# Antibody Fv mutants against a YgiT-type zinc finger protein

The target was a bacterial YgiT-type zinc finger domain-containing protein.

Target sequence: MANCPLCGGEKKLGKTIYSVDLRGGVVVVRDVPAQICSQCGEEWIDAQTAQVLEEIVNEAKKRACQVEVLSF

Starting Fv, with heavy chain (HC) and light chain (LC) each numbered sequentially: VH: EVQLVQSGAEVKKPGSSVKVSCKASGGTFSNFGISWVRQAPGQGLEWMGVIYPSNGRTDYAQKFQGRVTITADESTSTAYMELSSLRSEDTAVYYCARASRETRSAALSYWGQGTLVTVSS VL: NFMLTQPHSVSESPGKTVTISCTRSSGSDIVNYFQWYQQRPGSAPTTVIYRNNQRPSGVPDRFSGSIDSSSNSASLTISGLKTEDEADYYCQSYDYDVSTYVFGGGTKLTVL

In silico complex, binder last:
Amino acid sequence: MANCPLCGGEKKLGKTIYSVDLRGGVVVVRDVPAQICSQCGEEWIDAQTAQVLEEIVNEAKKRACQVEVLSF
Amino acid sequence: EVQLVQSGAEVKKPGSSVKVSCKASGGTFSNFGISWVRQAPGQGLEWMGVIYPSNGRTDYAQKFQGRVTITADESTSTAYMELSSLRSEDTAVYYCARASRETRSAALSYWGQGTLVTVSS
Amino acid sequence: NFMLTQPHSVSESPGKTVTISCTRSSGSDIVNYFQWYQQRPGSAPTTVIYRNNQRPSGVPDRFSGSIDSSSNSASLTISGLKTEDEADYYCQSYDYDVSTYVFGGGTKLTVL
């Protein structure tokens, strides 16, 4: 497993919550796959996951909701 | 509040070595890597390497491998960067920096004030 | 290992919007969050964006970040441009293959 660039600890697979503060709203995505540092809790998301998140956020921008909570 | 305070400016001759210190306060020293980043006059930021005080692991940029040694002393909460075989192009401001727990990322949120190292004959 | 490429300079008038690009030279299976730093003359850099699009406390909401995975790039957007925004801006990511921090070459923003 890749080491955590924050603390040098071991990273393990897990799930997280990804949120972004858009001007005029907040989008929260639950159950996002991530590598999570067992020592400091730092999270990393792979390229495929980031692409899906980008698509989710872009679609949420079109809806102009003030708050939206989605699942991955 | 985390603060990083670096040692003072140095003037060095080519071929010598320099060792810059970075004292951390206001947080847990061993939980975060301490990176060293330099900036030559009018140039961009250049990452040199990192030490993780909790286990002593270091990673160095390939450009500096063999010339740079980064160490840490947990008892004094101080990291050190030593650069050997100095050349005039090593003239730069040397920063120490570390991540923040708040950002939960590799973002370097705390920076030292910088140490000017001038290499001239 | 990869490099990050930024335009050398950009300029725009006060009140307008500027976008600074950051292109990664090759793809990776591991997502590397992009960070953005502002550096004013004579000062250490400060973080203005972390984790692609997050703002640290105290950074105005006119600073925003985005990514475009299809072009392997990140962007820093500054709206409502102010003269105080004149600075050098660096993108940064992490290369897991070689365990290194990677900085872009920097972009000088001039506010005309």

All structures here were modelled, and every effect on binding is a prediction drawn from them rather than a measurement.

1. Under HC R57N, HC A106P and LC I30L, the predicted interface became much stronger than that of the starting Fv. HC A106 had only grazed target E42 and W44, whereas the proline packed against P5 and W44. LC I30 had brushed target I45 and A47; the leucine lay against Y18, L53 and E54 and hydrogen-bonded to Y18 through its backbone. HC N57 gave up the arginine's packing on target N3. The pose shifted, LC S28 gained a hydrogen bond to target E54, and HC Y52 lost one to the target P5 backbone. Better coverage of two nonpolar patches probably helped, although no mutation was isolated. This mutant became the reference.

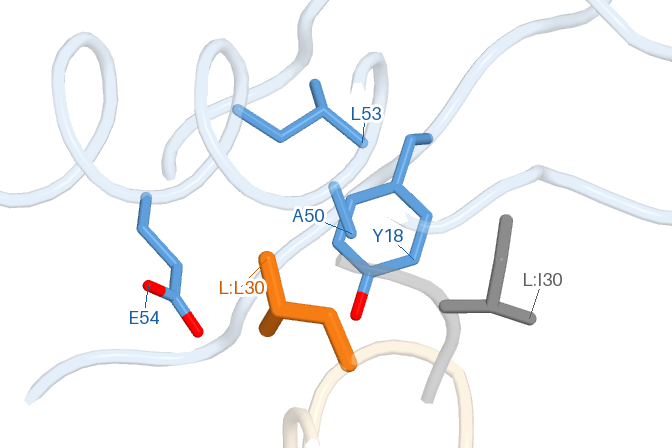
LC I30L, with the old side chain in gray, the new one in orange, and target Y18, A50, L53 and E54 in blue. These views use one predicted model apiece and draw its polar contacts as dashes; the description keeps to bonds found in a majority of the models.

2. For HC S100D with LC Y101D, the predicted effect on binding was highly unfavorable. In the reference, HC S100 had made light contact with target L6, and LC Y101 with target P5. The mutant could not be placed reliably, so its contacts were unknown. Two carboxylates beside this nonpolar pair may have been costly to strip of water. Neither mutation was kept.

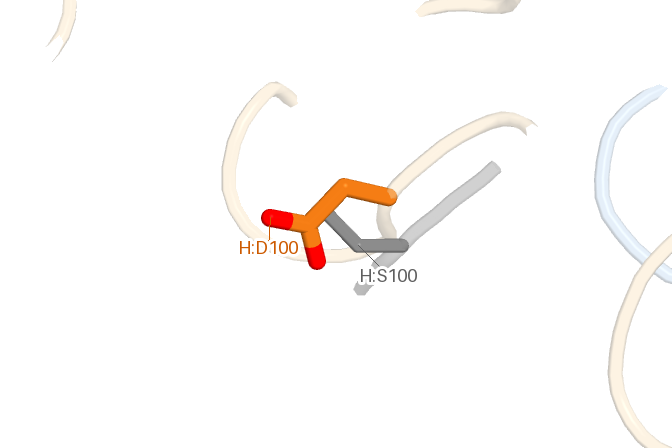
HC S100D, with no target residue near enough to be drawn.

3. Modelling placed HC Y52D with HC S105M far below the reference. HC Y52 had rested along target P5, L6, C7 and G8, while HC S105 had only skimmed L6 and W44. No dependable pose emerged. A short, charged aspartate would be a poor substitute for a ring covering that loop, though the methionine may have contributed too. The reference stood.

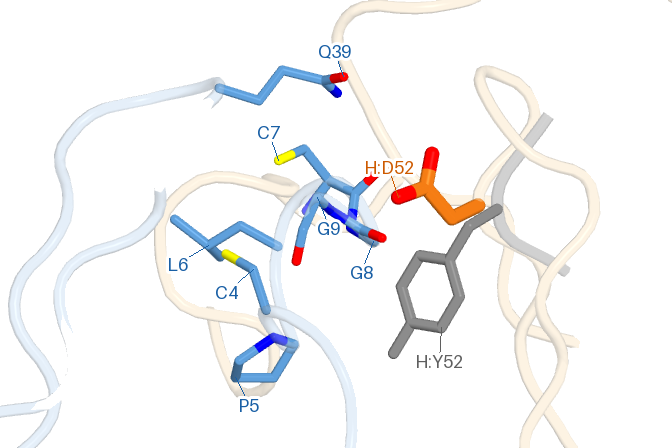
HC Y52D beside the target loop from C4 to G9 and target Q39.

4. HC Y52I with LC L30N was expected to weaken the complex greatly. The pair removed both the ring on target P5 to G8 and the leucine on target Y18, L53 and E54, and the resulting pose was uncertain. Isoleucine lacks a flat aromatic face and asparagine is polar, so packing may have suffered at both sites. Both mutations were dropped.

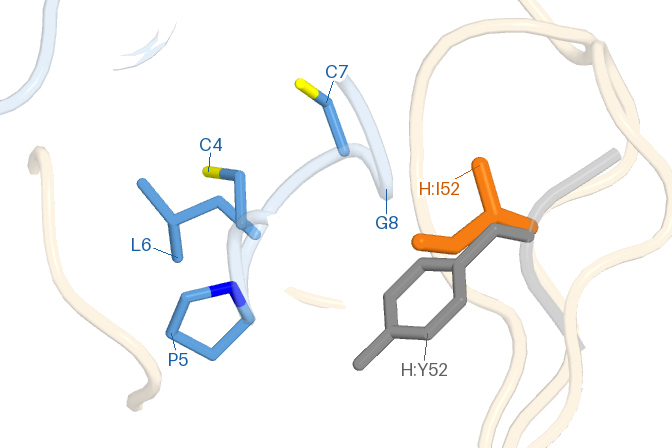
HC Y52I beside target C4, P5, L6, C7 and G8.

5. HC P106H with LC S99M came out a heavy loser for predicted binding. HC P106 had sat against target P5 and W44, and LC S99 had just reached target A2. Without a trustworthy model of the mutant, the cause could only be inferred: a larger, more polar histidine may not have fitted the proline's space. The reference was retained.

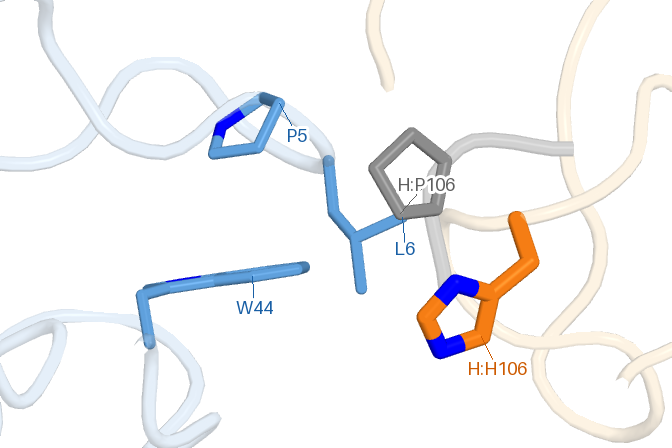
HC P106H with target P5, L6 and W44.

6. With HC P106V and LC Y96F, the modelled interface became weaker. Both new side chains packed against target P5 and W44, as the old ones had, but the hydrogen bond from LC S28 to target E54 disappeared. The loss of proline's rigidity or of the tyrosine hydroxyl might have altered how the Fv sat; the local contacts did not distinguish these. Neither mutation was carried forward.

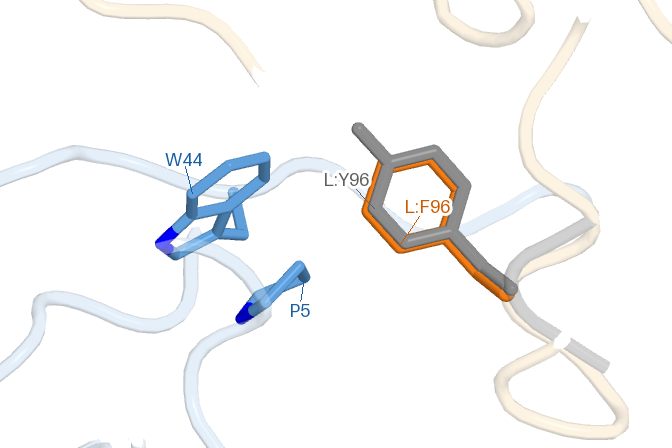
LC Y96F with target P5 and W44.

7. The computed effect of HC N31W, HC R104D and LC S99V on binding was strongly unfavorable. All three original residues had been marginal contacts: HC N31 with target L6 and C7, HC R104 with L6 and E42, and LC S99 with A2. The mutant had no reliable pose. Reversing a charge near acidic target E42 was one plausible cause, and the bulk of tryptophan another. The reference was unchanged.

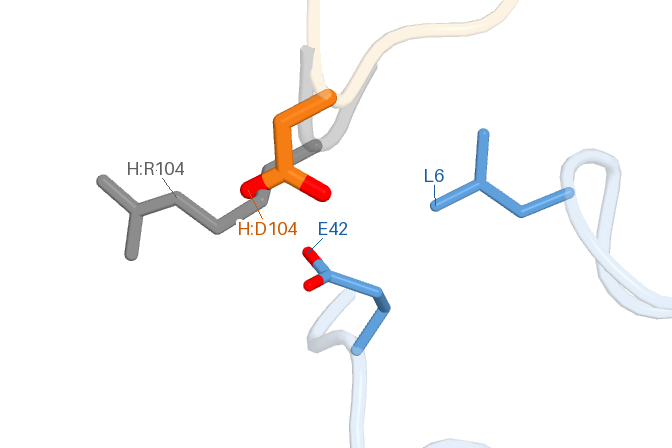
HC R104D with target L6 and E42.

8. The prediction for HC F32Y with HC A99H fell below the reference. HC F32 had grazed target L6 and C7, and the tyrosine grazed only L6. HC H99 made a hydrogen bond to the target P5 backbone, where alanine had merely brushed L6. The contacts did not explain the decline, though burying a polar ring can cost more than a hydrogen bond returns. The pair was set aside.

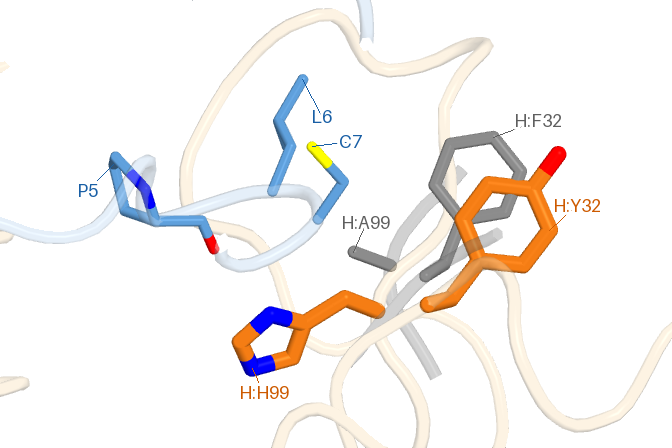
HC A99H and HC F32Y with target P5, L6 and C7.

9. HC Y52F was expected to weaken the complex. Phenylalanine covered target P5, L6, C7 and G8 just as tyrosine had, and HC R104 even gained a salt bridge to target E42. As the only chemical difference, the hydroxyl appeared to matter, although it had no hydrogen bond to the target in this reference that would explain why. Tyrosine stayed.

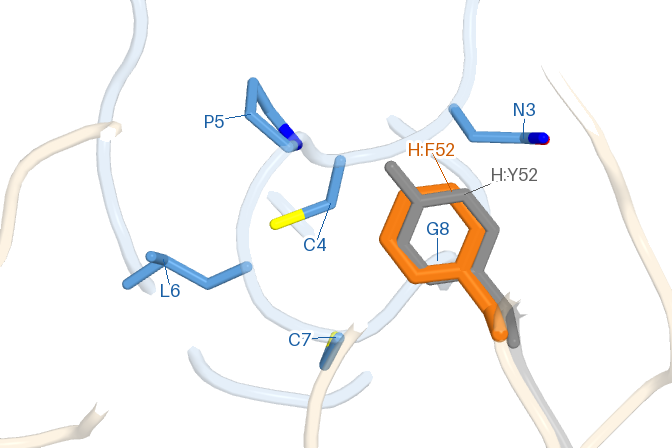
HC Y52F beside the target loop from N3 to G8.

10. HC N31Y, HC N57L and HC S100L together lost by a wide margin in predicted binding. The original small polar residues had lightly touched the target loop, HC N31 at L6 and C7, HC N57 at N3 and G8, and HC S100 at L6. Modelling did not settle on a pose. Larger, more hydrophobic side chains may have crowded the loop. None was kept.

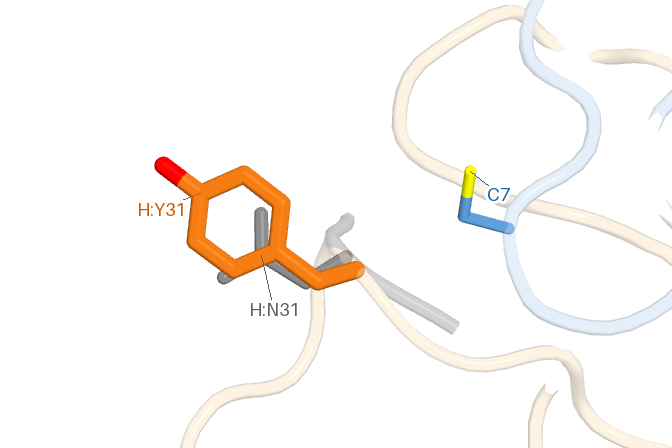
HC N31Y with target C7.

11. Under HC N31Y and LC Y96W, the predicted interface grew weaker. HC Y31 remained as loosely engaged with target L6 and C7 as the asparagine, and LC W96 kept the tyrosine's packing on target P5 and W44. HC N57 gained a hydrogen bond to the target G8 backbone, and HC R104 a salt bridge to target E43. These gains left the result unexplained, and the reference held.

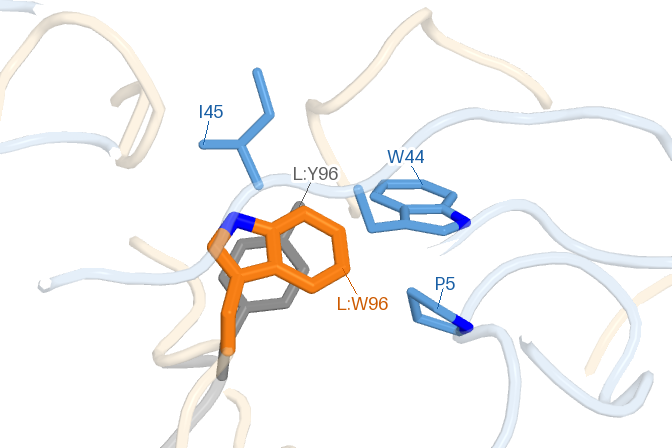
LC Y96W with target P5, W44 and I45.

12. For HC G33Y with LC S99Y, the modelled effect on binding was very unfavorable. HC G33 had formed a backbone-to-backbone hydrogen bond with target L6, while LC S99 had hardly met target A2. The mutant gave no credible pose. So close a backbone approach probably left little room for a ring at HC 33, but neither mutation was tested alone. Both were discarded.

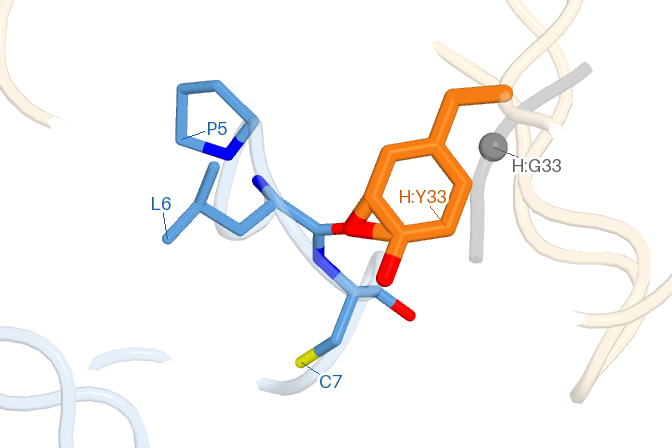
HC G33Y with target P5, L6 and C7.

13. Modelling put LC Y96V above the reference. Tyrosine had packed against target P5 and W44; in a shifted pose, valine met W44, I45 and D46. CDR-H2 gained hydrogen bonds from HC N57 to the target G8 backbone, from the HC T58 backbone to target N3, and from HC D59 to the N3 backbone. HC G33 lost its bond to target L6, and LC L30 its packing on L53. The smaller side chain seemed to let the Fv reseat with CDR-H2 better engaged. This mutant became the reference.

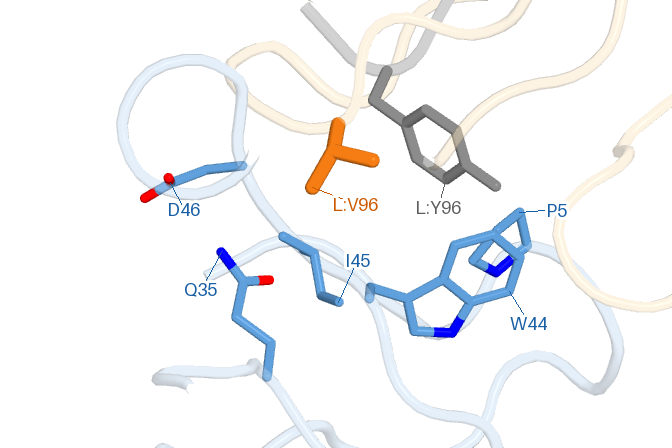
LC Y96V with target P5, Q35, W44, I45 and D46.

14. HC S100T with LC V31Q was expected to strengthen the complex. LC V31 had packed against target I45 and A50, whereas glutamine hydrogen-bonded to the I45 backbone and lay against A47 and A50. HC 100 stayed peripheral, grazing target P5 and L6 as serine and only L6 as threonine. LC L30 took over from LC S28 in packing on target A50, and LC V96 drew away from D46. The glutamine's new bond was the likelier source of the gain, but it was not isolated. Both mutations entered the reference.

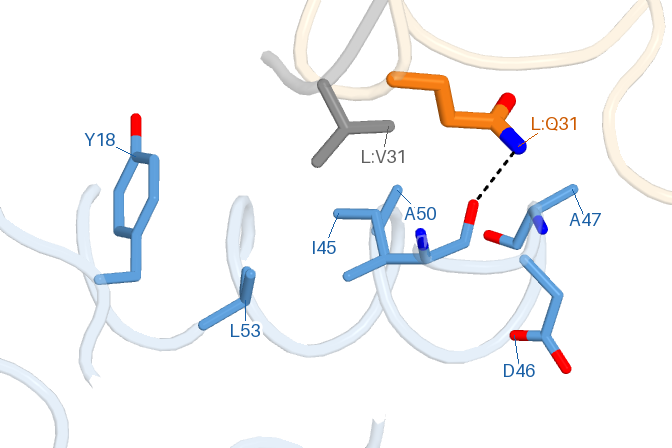
LC V31Q with target Y18, I45, D46, A47, A50 and L53.

15. LC Q31E with LC V96Y was a heavy loser in the binding prediction. Glutamate packed against target I45 and D46 without the glutamine's bond to the I45 backbone, and tyrosine again touched P5 as well as W44. The pose moved: HC G33 and HC Y52 re-engaged target L6 and HC S54 bonded to the C7 backbone, but HC Y52 lost its hydrogen bond to the C4 backbone and HC N57 its hold on N3. Repulsion from target D46 and a reversal of the earlier reseating may both have contributed. The reference kept LC Q31 and V96.

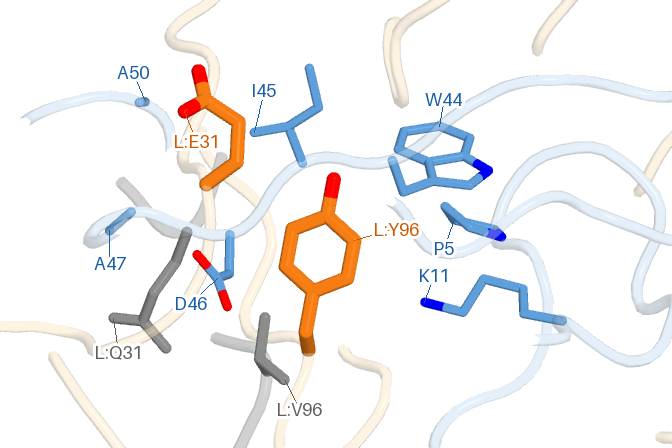
LC Q31E and LC V96Y with target P5, K11, W44, I45, D46, A47 and A50.

16. With LC L30V and LC D97G, the computed interface became much weaker. Valine retained the leucine's contacts with target Y18, A50 and L53 but exchanged E54 for I45. LC D97 had packed against target D46, despite their like charges, and hydrogen-bonded to the A47 backbone; glycine made no lasting contact. Losing that bond and loosening CDR-L3 may have outweighed any relief of repulsion, and the shorter valine may have added to the cost. Neither was adopted.

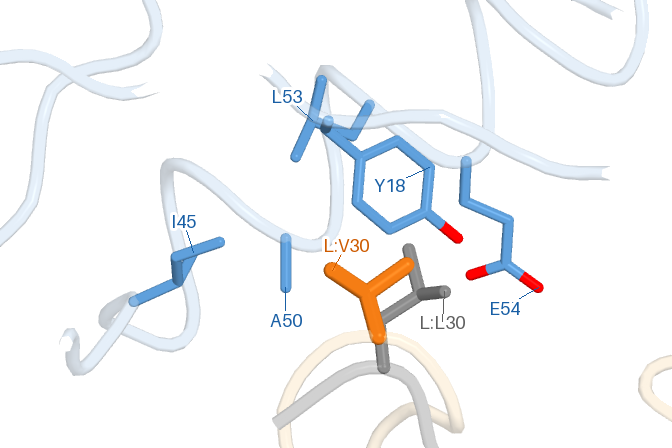
LC L30V with target Y18, I45, A50, L53 and E54.

17. The predicted effect of HC N31S on binding was about neutral. Neither asparagine nor serine touched the target consistently, although HC R101 lost its packing on target C7. A swap between small polar residues outside the contact area appeared to be tolerated, and the reference kept asparagine.

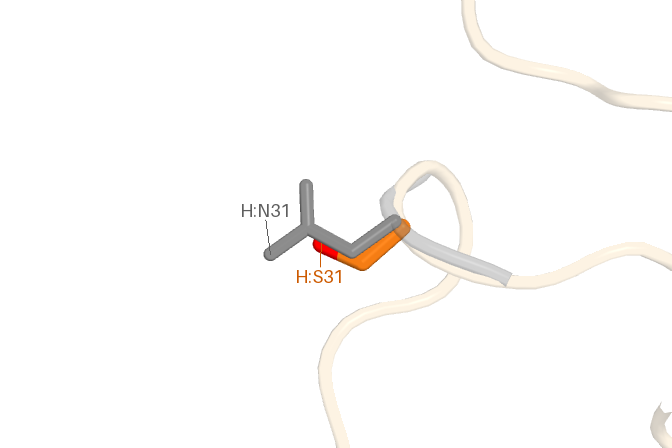
HC N31S, with no target residue close enough to show.

18. Modelling ranked LC F34I far below the reference. Neither residue was in steady contact with the target, yet HC T58 and HC D59 lost their hydrogen bonds to target N3, and HC D59 its packing on A2. HC Y52 gained packing on N3. The phenylalanine may have supported the binding loops or the pairing of the two chains, so that its loss was felt in CDR-H2. The mutation was not kept.

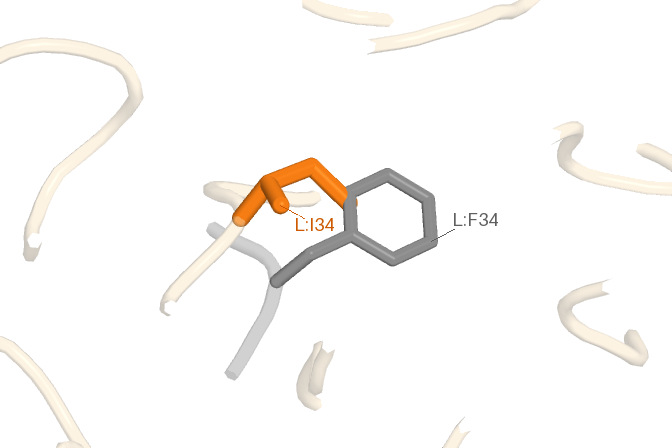
LC F34I, with no target residue within drawing range.

The best design overall was mutant 14, which carried HC R57N, S100T and A106P and LC I30L, V31Q and Y96V. It was predicted to bind far better than the starting Fv, and its interface was modelled with confidence.

Final Fv: VH: EVQLVQSGAEVKKPGSSVKVSCKASGGTFSNFGISWVRQAPGQGLEWMGVIYPSNGNTDYAQKFQGRVTITADESTSTAYMELSSLRSEDTAVYYCARATRETRSPALSYWGQGTLVTVSS VL: NFMLTQPHSVSESPGKTVTISCTRSSGSDLQNYFQWYQQRPGSAPTTVIYRNNQRPSGVPDRFSGSIDSSSNSASLTISGLKTEDEADYYCQSYDVDVSTYVFGGGTKLTVL

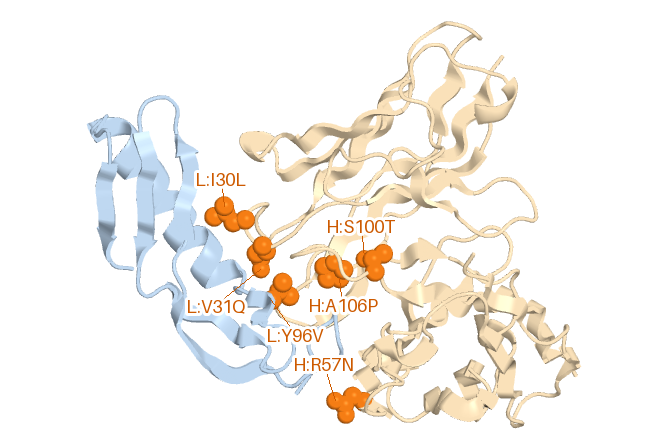
The whole final complex, with the target in pale blue, the Fv in pale orange and the side chains that differ from the start as orange spheres.

At the target's N-terminal loop, the predictions favored tyrosine at HC 52, which covered P5, C7 and G8 and hydrogen-bonded to the C4 backbone; even phenylalanine did less well. Around it they favored a polar CDR-H2, with HC N55 and N57 bonding to the target G8 backbone and HC N57, T58 and D59 to target N3. At target P5 and W44, compact nonpolar side chains did best: proline at HC 106 against both and valine at LC 96 against W44, with LC Y94 also resting on P5. Nearby, HC T103 and the HC R104 backbone hydrogen-bonded to target E42.

Along the target helix, the favored design had leucine at LC 30 against A50, L53, E54 and the neighboring Y18. It also had a neutral hydrogen-bonding glutamine at LC 31 for the target I45 backbone, LC S28 for E54 and LC D97 for the A47 backbone.

The predictions argued against aromatic residues at LC 96 and against isoleucine in place of LC F34, even though that position had no steady target contact. On the less direct evidence of combined mutations, they also disfavored new acidic residues near target P5, L6, E42 or D46, added bulk at HC 33, 99 or 100, and glycine at LC 97. An extra hydrogen bond or salt bridge did not by itself ensure better predicted binding.